# Changes to a minibinder against a winged helix-turn-helix protein

The target is a winged helix-turn-helix DNA-binding domain protein from unclassified Caudoviricetes.

Target sequence: MAKVNGDGGSCLTQRIRRYIIKVNRVVDIDELDAVFDDRRRAISVALGYVVTHRGVVRVGRGEYAPDGKYYSVESVSSKIRSALTIGKEVSSSELMSIAGIEKAALFFKITQLRKDGLKIFSMRDVESGETIYMRVKK

Starting binder: SRARRIALFKALRSVLFAILLRMSERGEDDRKLRTIVRIFDAFRPKNPSDESKTDEQLLEELRREFERNGIPIDFDPFRAVLQ

The predicted pose of the binder on its target:
Amino acid sequence: MAKVNGDGGSCLTQRIRRYIIKVNRVVDIDELDAVFDDRRRAISVALGYVVTHRGVVRVGRGEYAPDGKYYSVESVSSKIRSALTIGKEVSSSELMSIAGIEKAALFFKITQLRKDGLKIFSMRDVESGETIYMRVKK
Amino acid sequence: SRARRIALFKALRSVLFAILLRMSERGEDDRKLRTIVRIFDAFRPKNPSDESKTDEQLLEELRREFERNGIPIDFDPFRAVLQ
């Protein structure tokens, strides 16, 4: 049971708020979509209400965290960017572990970093089938 | 053997990444670099236990594919992996 849908007596807004506070880190809508059984659009609408009710703030495009001054705004993206040292081969498993995210979320984060201008090459590993990344200049 | 073939392709990948890094630093066209990755990834064996071709034959096929695509790459670093 990977999703938290069906919590009786609680609306989606409250369930999302509790999840974000419980994990106490930056989460994005892709993670919430994977955790909650609700439609992505409903999650997006609920997040608008969650931010209005205090205790959760929007810290970036599609990124949310508990209201506080001690969390990193770019904790997931920042961890991935820092691990992608120019010229260093890094496996998908290593990036998933460093950032604390699942493979689908990693794929999305790599896509966003590419859109932000990072040049990242990827190849499949012959043994494991996982993706090997390397960031290069330009 | 499967283990030897896996080790070979991991070494070839590392050589390719080093080449890509150097080409990127020189400002080579991004489309050219992506084509190089596509060609190499396509040559990755689906079954590492398949030994119908020798390592030398596989490397020569890779070189010819790059040549067919107009991508002159120095293959000496790749050949060094076989030794």
């Amino acid at each position: 049971m990977a999703k938290v849908n069906g919590d009786g007596g609680s609306c989606l807004t409250q369930r999302i708020r509790r999840y974000i506070i419980k994990v106490n880190r930056v989460v994005d809508i892709d993670e919430l979509d994977a955790v909650f059984d609700d439609r992505r659009r409903a999650i997006s609408v609920a997040l608008g209400y969650v931010v209005t009710h205090r205790g959760v703030v929007r810290v970036g495009r599609g990124e949310y965290a508990p209201d506080g001054k001690y969390y990193s705004v770019e904790s997931v993206s920042s961890k991935i960017r820092s691990a992608l040292t120019i010229g260093k081969e890094v496996s998908s498993s290593e990036l998933m572990s460093i950032a604390g995210i699942e493979k689908a979320a990693l794929f999305f984060k790599i896509t966003q970093l590419r859109k932000d201008g990072l040049k990242i090459f990827s190849m499949r590993d012959v043994e494991s089938g996982e993706t090997i990344y390397m960031r290069v200049k330009k | 053997s499967r283990a030897r073939r896996i080790a070979l392709f991991k070494a070839l990948r590392s050589v390719l990444f080093a080449i890509l890094l150097r080409m990127s630093e020189r400002g080579e066209d991004d489309r050219k670099l992506r084509t190089i990755v596509r060609i190499f990834d396509a040559f990755r064996p689906k079954n590492p236990s398949d030994e119908s071709k020798t390592d030398e034959q596989l490397l020569e096929e890779l070189r010819r594919e790059f040549e067919r695509n107009g991508i002159p790459i120095d293959f000496d670093p790749f050949r060094a992996v076989l030794q």

All structures here are computed rather than measured, so every effect on binding is a prediction.

## Mutant 1

Changing binder arginine 13 to lysine, aspartate 30 to leucine and arginine 34 to glutamate sends computed binding sharply down. No reliable complex emerges. Arg13 originally pairs with target Glu89 and Asp125, and Asp30 with target Lys119. Leucine cannot form a salt bridge, and lysine may not span both acids.

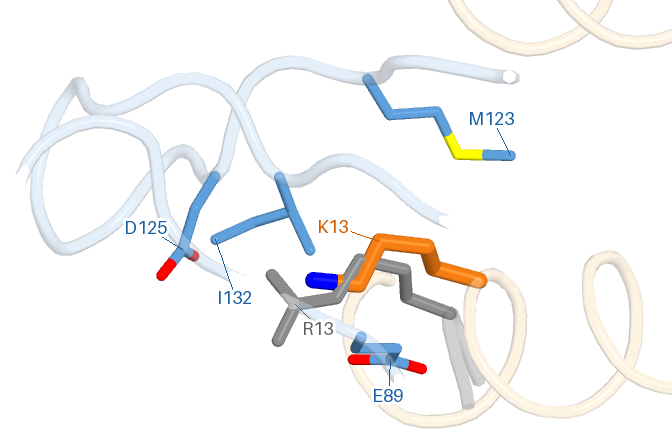
Arginine 13 to lysine near target Glu89, Met123, Asp125 and Ile132, with the old side chain gray, the new orange and target residues blue. In every panel, a dashed line is a polar contact in that particular model; only those that persist from model to model count as bonds in the text.

## Mutant 2

With binder isoleucine 6 changed to glutamate, serine 24 to lysine and aspartate 30 to glycine, the design is predicted to bind far more weakly. Its placement is uncertain. Possible causes include an acid beside target Glu127, a base beside target Lys137, and loss of the bridge to target Lys119.

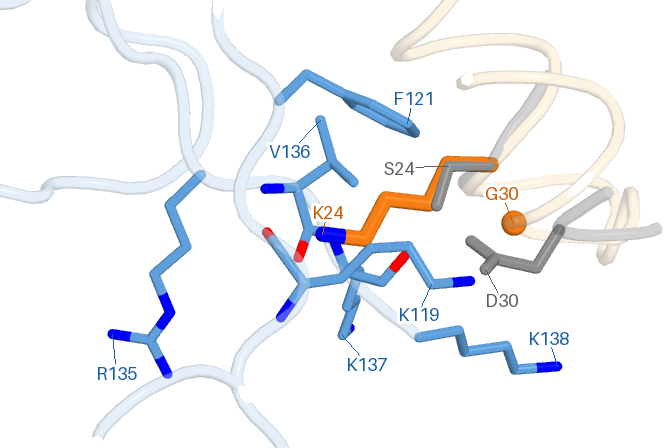
Serine 24 to lysine and aspartate 30 to glycine, overlaid on the earlier pose near target Lys119, Val136 and Lys137.

## Mutant 3

Binder arginine 44 to asparagine is computed to be favorable, and this mutant becomes the working design. The old loop residue packs against target Arg124 and Val126, putting two positive charges close together. Asn44 instead hydrogen-bonds to Arg124, through both its own backbone and the target's. Relieved repulsion and these new bonds probably explain the gain.

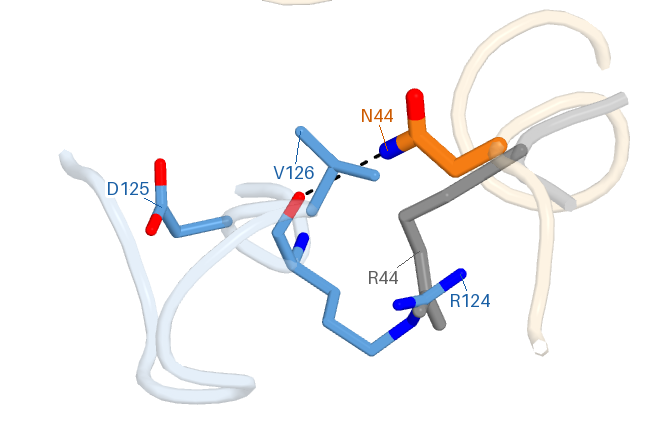
Arginine 44 to asparagine beside target Arg124, Asp125 and Val126.

## Mutant 4

Binder leucine 16 to glutamine, leucine 21 to phenylalanine and leucine 33 to asparagine are together computed to be very unfavorable. No dependable pose results. The leucines meet target Met123, Gly87 with Val136, and Phe121, respectively. Polar amides likely suit this greasy surface poorly, and the ring may crowd it.

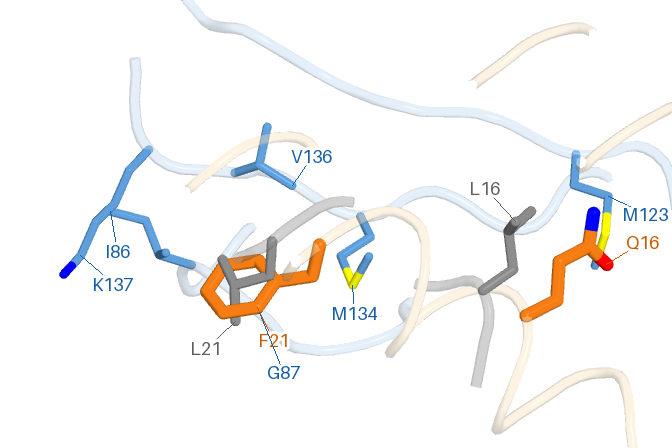
Leucine 21 to phenylalanine and leucine 16 to glutamine near target Gly87, Met123 and Val136.

## Mutant 5

When binder phenylalanine 17 changes to isoleucine and arginine 34 to leucine, computed binding goes up. Both are carried forward. On helix 1, Ile17 keeps target Glu89 and Met134, leaves Met123 and Ile132, and reaches Gly87. On helix 2, Leu34 rests against target Phe121, which arginine only grazes.

Binder Ser24 gains a hydrogen bond to the target's Val136 backbone and binder Asp30 a bridge to target Lys137, while binder Ser14 loses its bond to target Glu89. The helices may seat better, though this mutant cannot divide the credit.

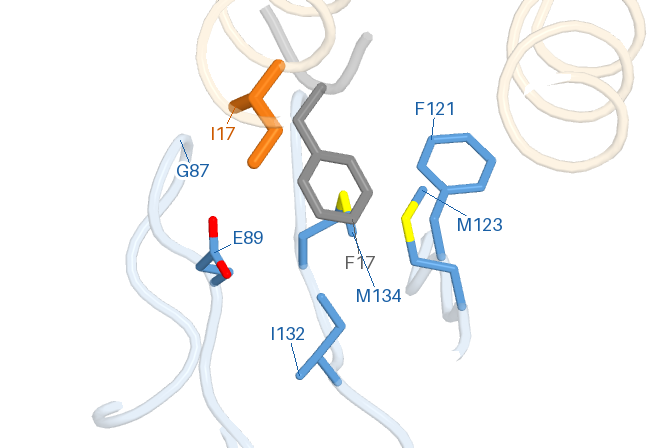
Phenylalanine 17 to isoleucine among target Gly87, Glu89, Met123 and Met134.

## Mutant 6

Changing binder leucine 16 to alanine and proline 48 to valine makes computed binding fall steeply. The complex cannot be modeled with confidence. The original residues only brush target Met123 and Val126, so contacts explain little; they may support the binder's own shape.

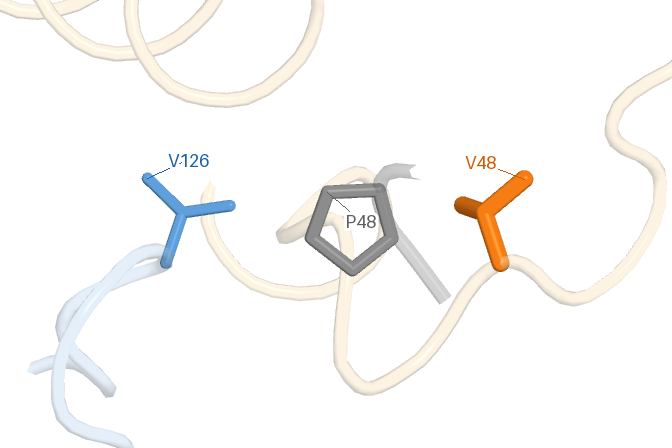
Proline 48 to valine, overlaid on the earlier pose beside target Val126.

## Mutant 7

A mutant changing binder leucine 16 to glycine, asparagine 44 to tyrosine and proline 45 to alanine is predicted to bind much more weakly. Its pose is unresolved. Glycine may loosen helix 1, while the loop gives up the amide that bonds to target Arg124 and the proline lying against target Val126.

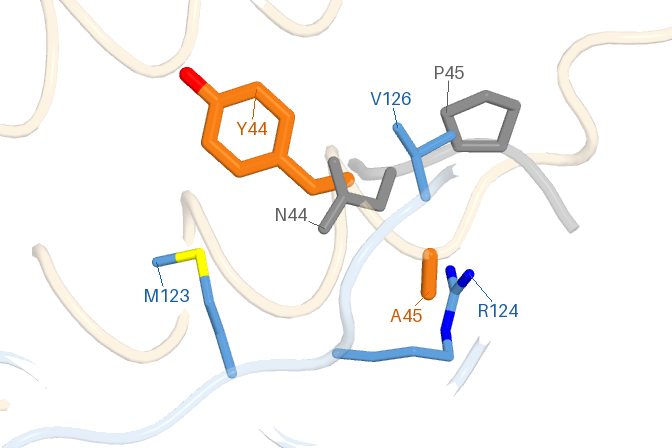
Asparagine 44 to tyrosine and proline 45 to alanine, overlaid on the earlier pose near target Arg124 and Val126.

## Mutant 8

Binder glutamate 28 to glutamine, with leucine 33 to glutamate, is computed to be strongly unfavorable. No trustworthy arrangement is found. Glu28 hardly reaches target Lys137, so the likelier cause is a charge replacing the leucine against target Phe121.

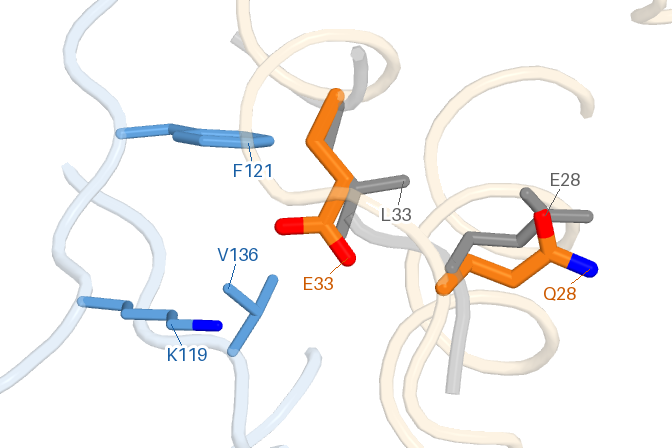
Leucine 33 to glutamate and glutamate 28 to glutamine near target Lys119, Phe121 and Val136.

## Mutant 9

After changing binder isoleucine 6 to asparagine, aspartate 41 to phenylalanine and asparagine 44 to tryptophan, computed binding goes far down. The binder has no convincing placement. Asp41 and Asn44 both hydrogen-bond to the target's Arg124 backbone, a role that bulky rings probably cannot fill. Ile6's packing against target Glu127 may also suffer.

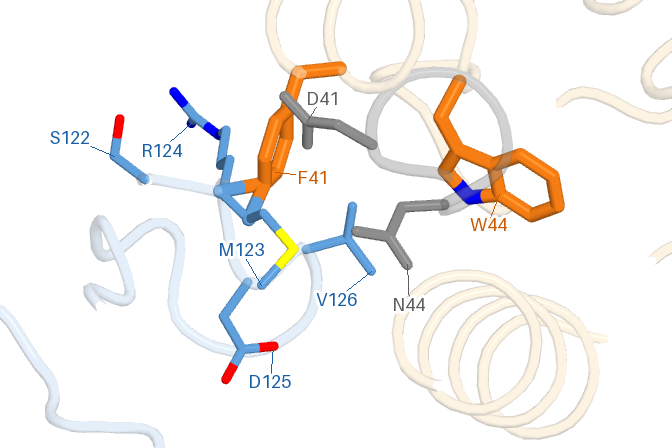
Aspartate 41 to phenylalanine and asparagine 44 to tryptophan near target Met123, Arg124 and Val126.

## Mutant 10

Binder lysine 10 to asparagine and glutamate 28 to tyrosine yield a design predicted to bind far more weakly. The model gives no firm pose. A short, neutral amide cannot replace Lys10's salt bridge to target Glu127, which plausibly matters more than Glu28's marginal contact.

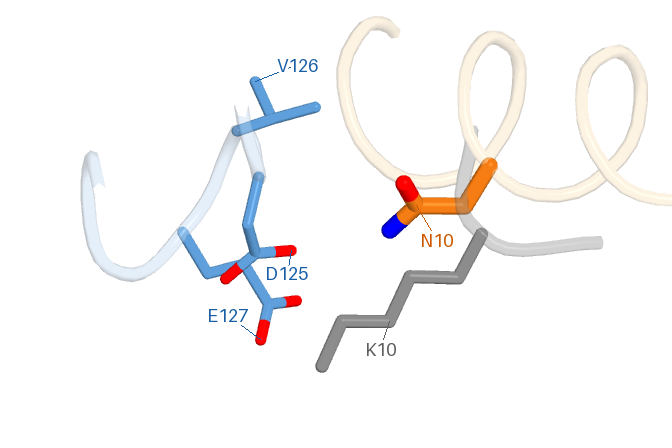
Lysine 10 to asparagine near target Asp125, Val126 and Glu127.

## Mutant 11

With binder phenylalanine 9 changed to isoleucine, leucine 33 to methionine and isoleucine 36 to valine, the design is predicted to bind more tightly. It becomes the working design. Position 9 still meets target Val126, position 33 still meets target Phe121, and position 36 makes no lasting target contact.

Binder Asn44 gains packing against target Arg124, while binder Asp30 loses packing against target Lys137. These nonpolar swaps may refine the fit, but the contacts single out none of them.

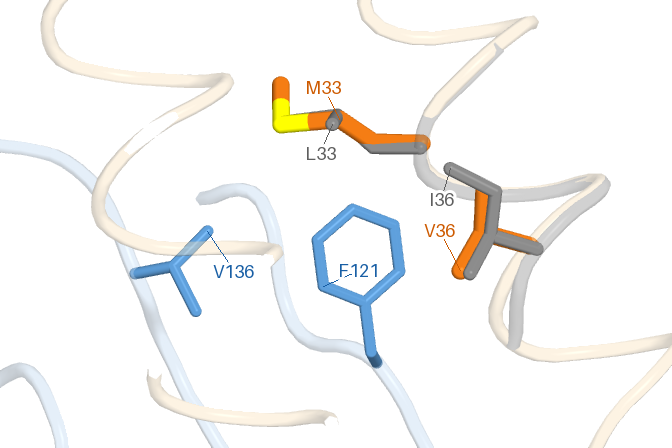
Leucine 33 to methionine and isoleucine 36 to valine, with target Phe121 and Val136.

## Mutant 12

Binder lysine 10 to arginine is computed to be highly unfavorable. Arg10 bridges target Asp125 as well as Glu127, and binder Arg2 also pairs with Glu127. However, lysine's packing against Glu127 disappears, binder Asp30 loses target Lys137, and binder Asn44 loses part of its hold on target Arg124. The new bridges may pull the binder out of position.

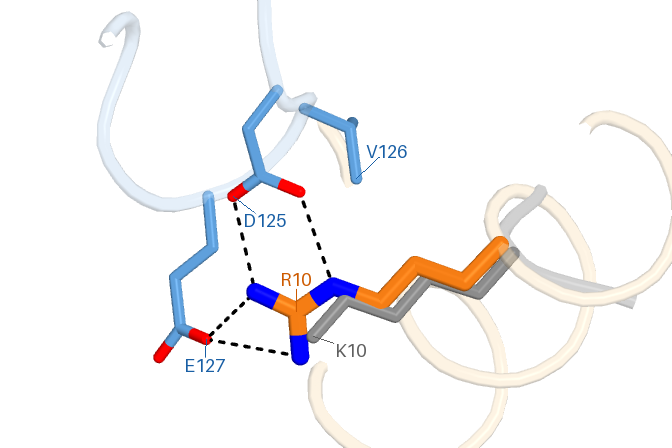
Lysine 10 to arginine beside target Asp125, Val126 and Glu127.

## Mutant 13

Computed binding drops heavily on changing binder valine 37 to proline, phenylalanine 40 to tyrosine and lysine 46 to glutamate. No credible complex is obtained. Val37 and Phe40 both cover target Met123; proline likely distorts their helix, and tyrosine adds a hydroxyl near a nonpolar patch. Lys46 only skims target Arg124.

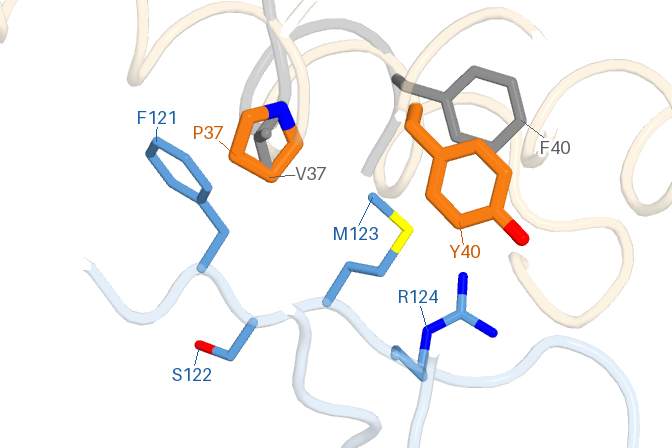
Valine 37 to proline and phenylalanine 40 to tyrosine, overlaid on the earlier pose near target Phe121 and Met123.

## Mutant 14

Binder valine 37 to alanine is predicted to weaken binding. Alanine retains target Phe121 but no longer reaches Met123, suggesting that valine's branches fill useful space. Binder Ser24 and Asn44 also lose packing, against target Val136 and Arg124 respectively.

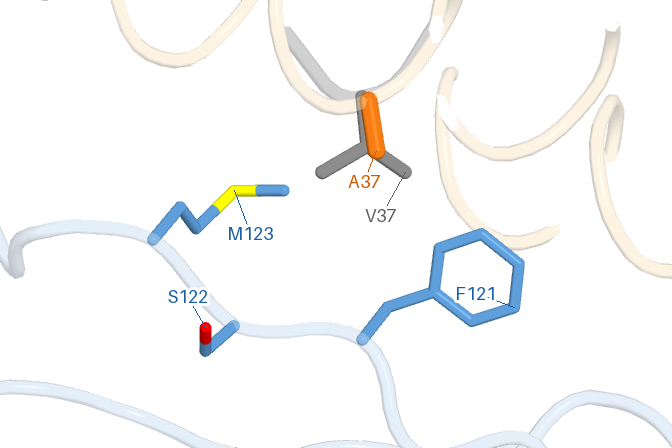
Valine 37 to alanine beside target Phe121, Ser122 and Met123.

## Mutant 15

Changing binder lysine 10 to arginine, proline 45 to glutamine and lysine 46 to arginine brings computed binding down. Arg10 again bridges target Asp125 and Glu127. Gln45 loses proline's packing against target Val126 and its backbone bond to target Arg124, and Arg46 makes no stable contact. The contacts do not explain why this loss is smaller than with Arg10 alone.

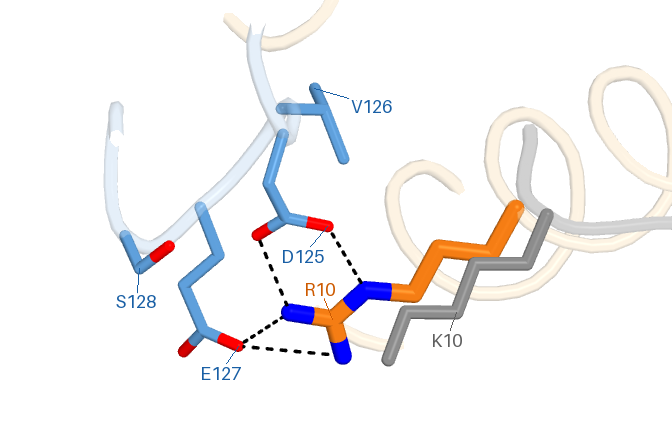
Lysine 10 to arginine near target Asp125, Glu127 and Ser128.

## Mutant 16

Binder isoleucine 17 to phenylalanine, with aspartate 30 to glutamate, is predicted to bind much more weakly. The ring regains target Met123 and Ile132 but leaves Gly87. Glu30 forms neither of aspartate's bridges to target Lys119 and Lys137, so keeping the charge appears insufficient.

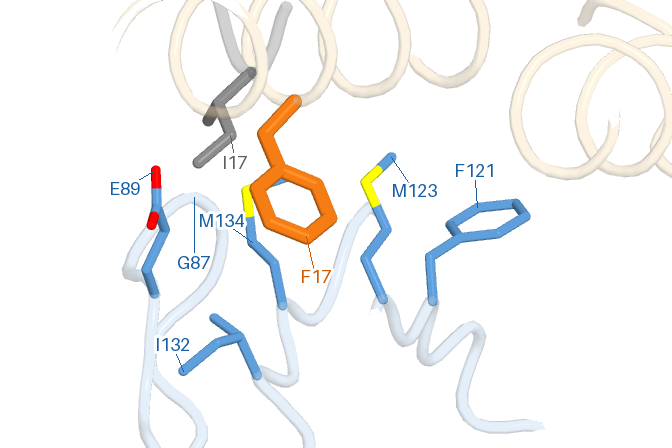
Isoleucine 17 to phenylalanine among target Gly87, Glu89, Met123 and Ile132.

## Mutant 17

Alone, binder isoleucine 17 to phenylalanine is computed to be unfavorable. The ring touches more of the target, yet binder Leu20 and Ser24 lose contacts with target Val136, and binder Asp30 loses target Lys137. Its bulk may shift helix 1. The milder loss suggests that Glu30 adds its own cost in mutant 16.

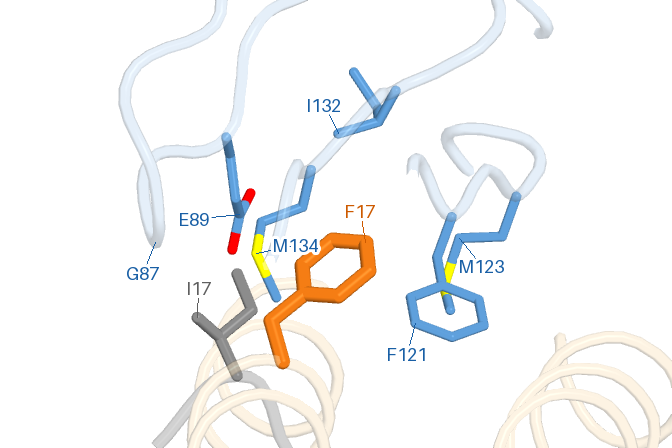
Isoleucine 17 to phenylalanine near target Gly87, Met123, Ile132 and Met134.

## Mutant 18

With binder isoleucine 6 changed to valine and proline 45 to glutamine, computed binding goes sharply down. Val6 keeps target Val126 and Glu127, but Gln45 makes no persistent contact. Binder Asn44 loses its backbone bond to target Arg124, and binder Arg13 and Ile17 lose target Ile132 and Met134, respectively. A loosened loop is a plausible, unisolated cause.

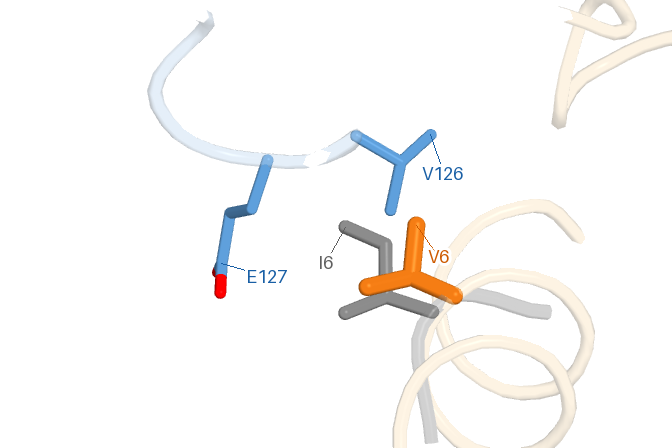
Isoleucine 6 to valine beside target Val126 and Glu127.

## What the target favors

The best design is mutant 11, predicted to bind far more tightly than the starting binder, with a confidently modeled interface. It carries Ile9, Ile17, Met33, Leu34, Val36 and Asn44.

Final binder: SRARRIALIKALRSVLIAILLRMSERGEDDRKMLTVVRIFDAFNPKNPSDESKTDEQLLEELRREFERNGIPIDFDPFRAVLQ

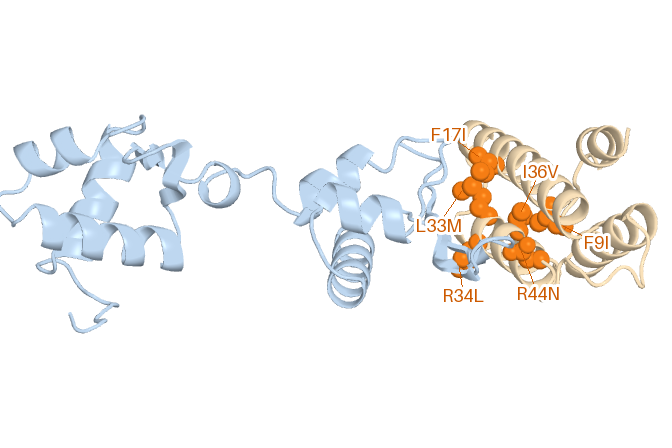
The final complex, with the target pale blue, the binder pale orange and changed side chains as orange spheres.

The predictions favor nonpolar binder residues at 33, 34, 37 and 40 over target Phe121 and Met123. Along helix 1, Ile17, Leu20 and Leu21 cover target Gly87, Met134 and Val136, and isoleucines 6 and 9 meet target Val126. Charges pair around this core: binder Lys10 with target Glu127, binder Arg13 with target Glu89 and Asp125, and binder Asp30 with target Lys119 and Lys137. Target Arg124 appears to prefer small hydrogen-bonding partners at binder positions 41 and 44, followed by Pro45.

Single changes argue against arginine at binder positions 10 or 44, phenylalanine at 17 and alanine at 37. Combined changes suggest, less firmly, avoiding polar residues at 33, rings at 41 or 44, and replacement of Leu16, Asp30 or Pro45. Extra local contacts do not improve predicted binding here when they cost contacts elsewhere.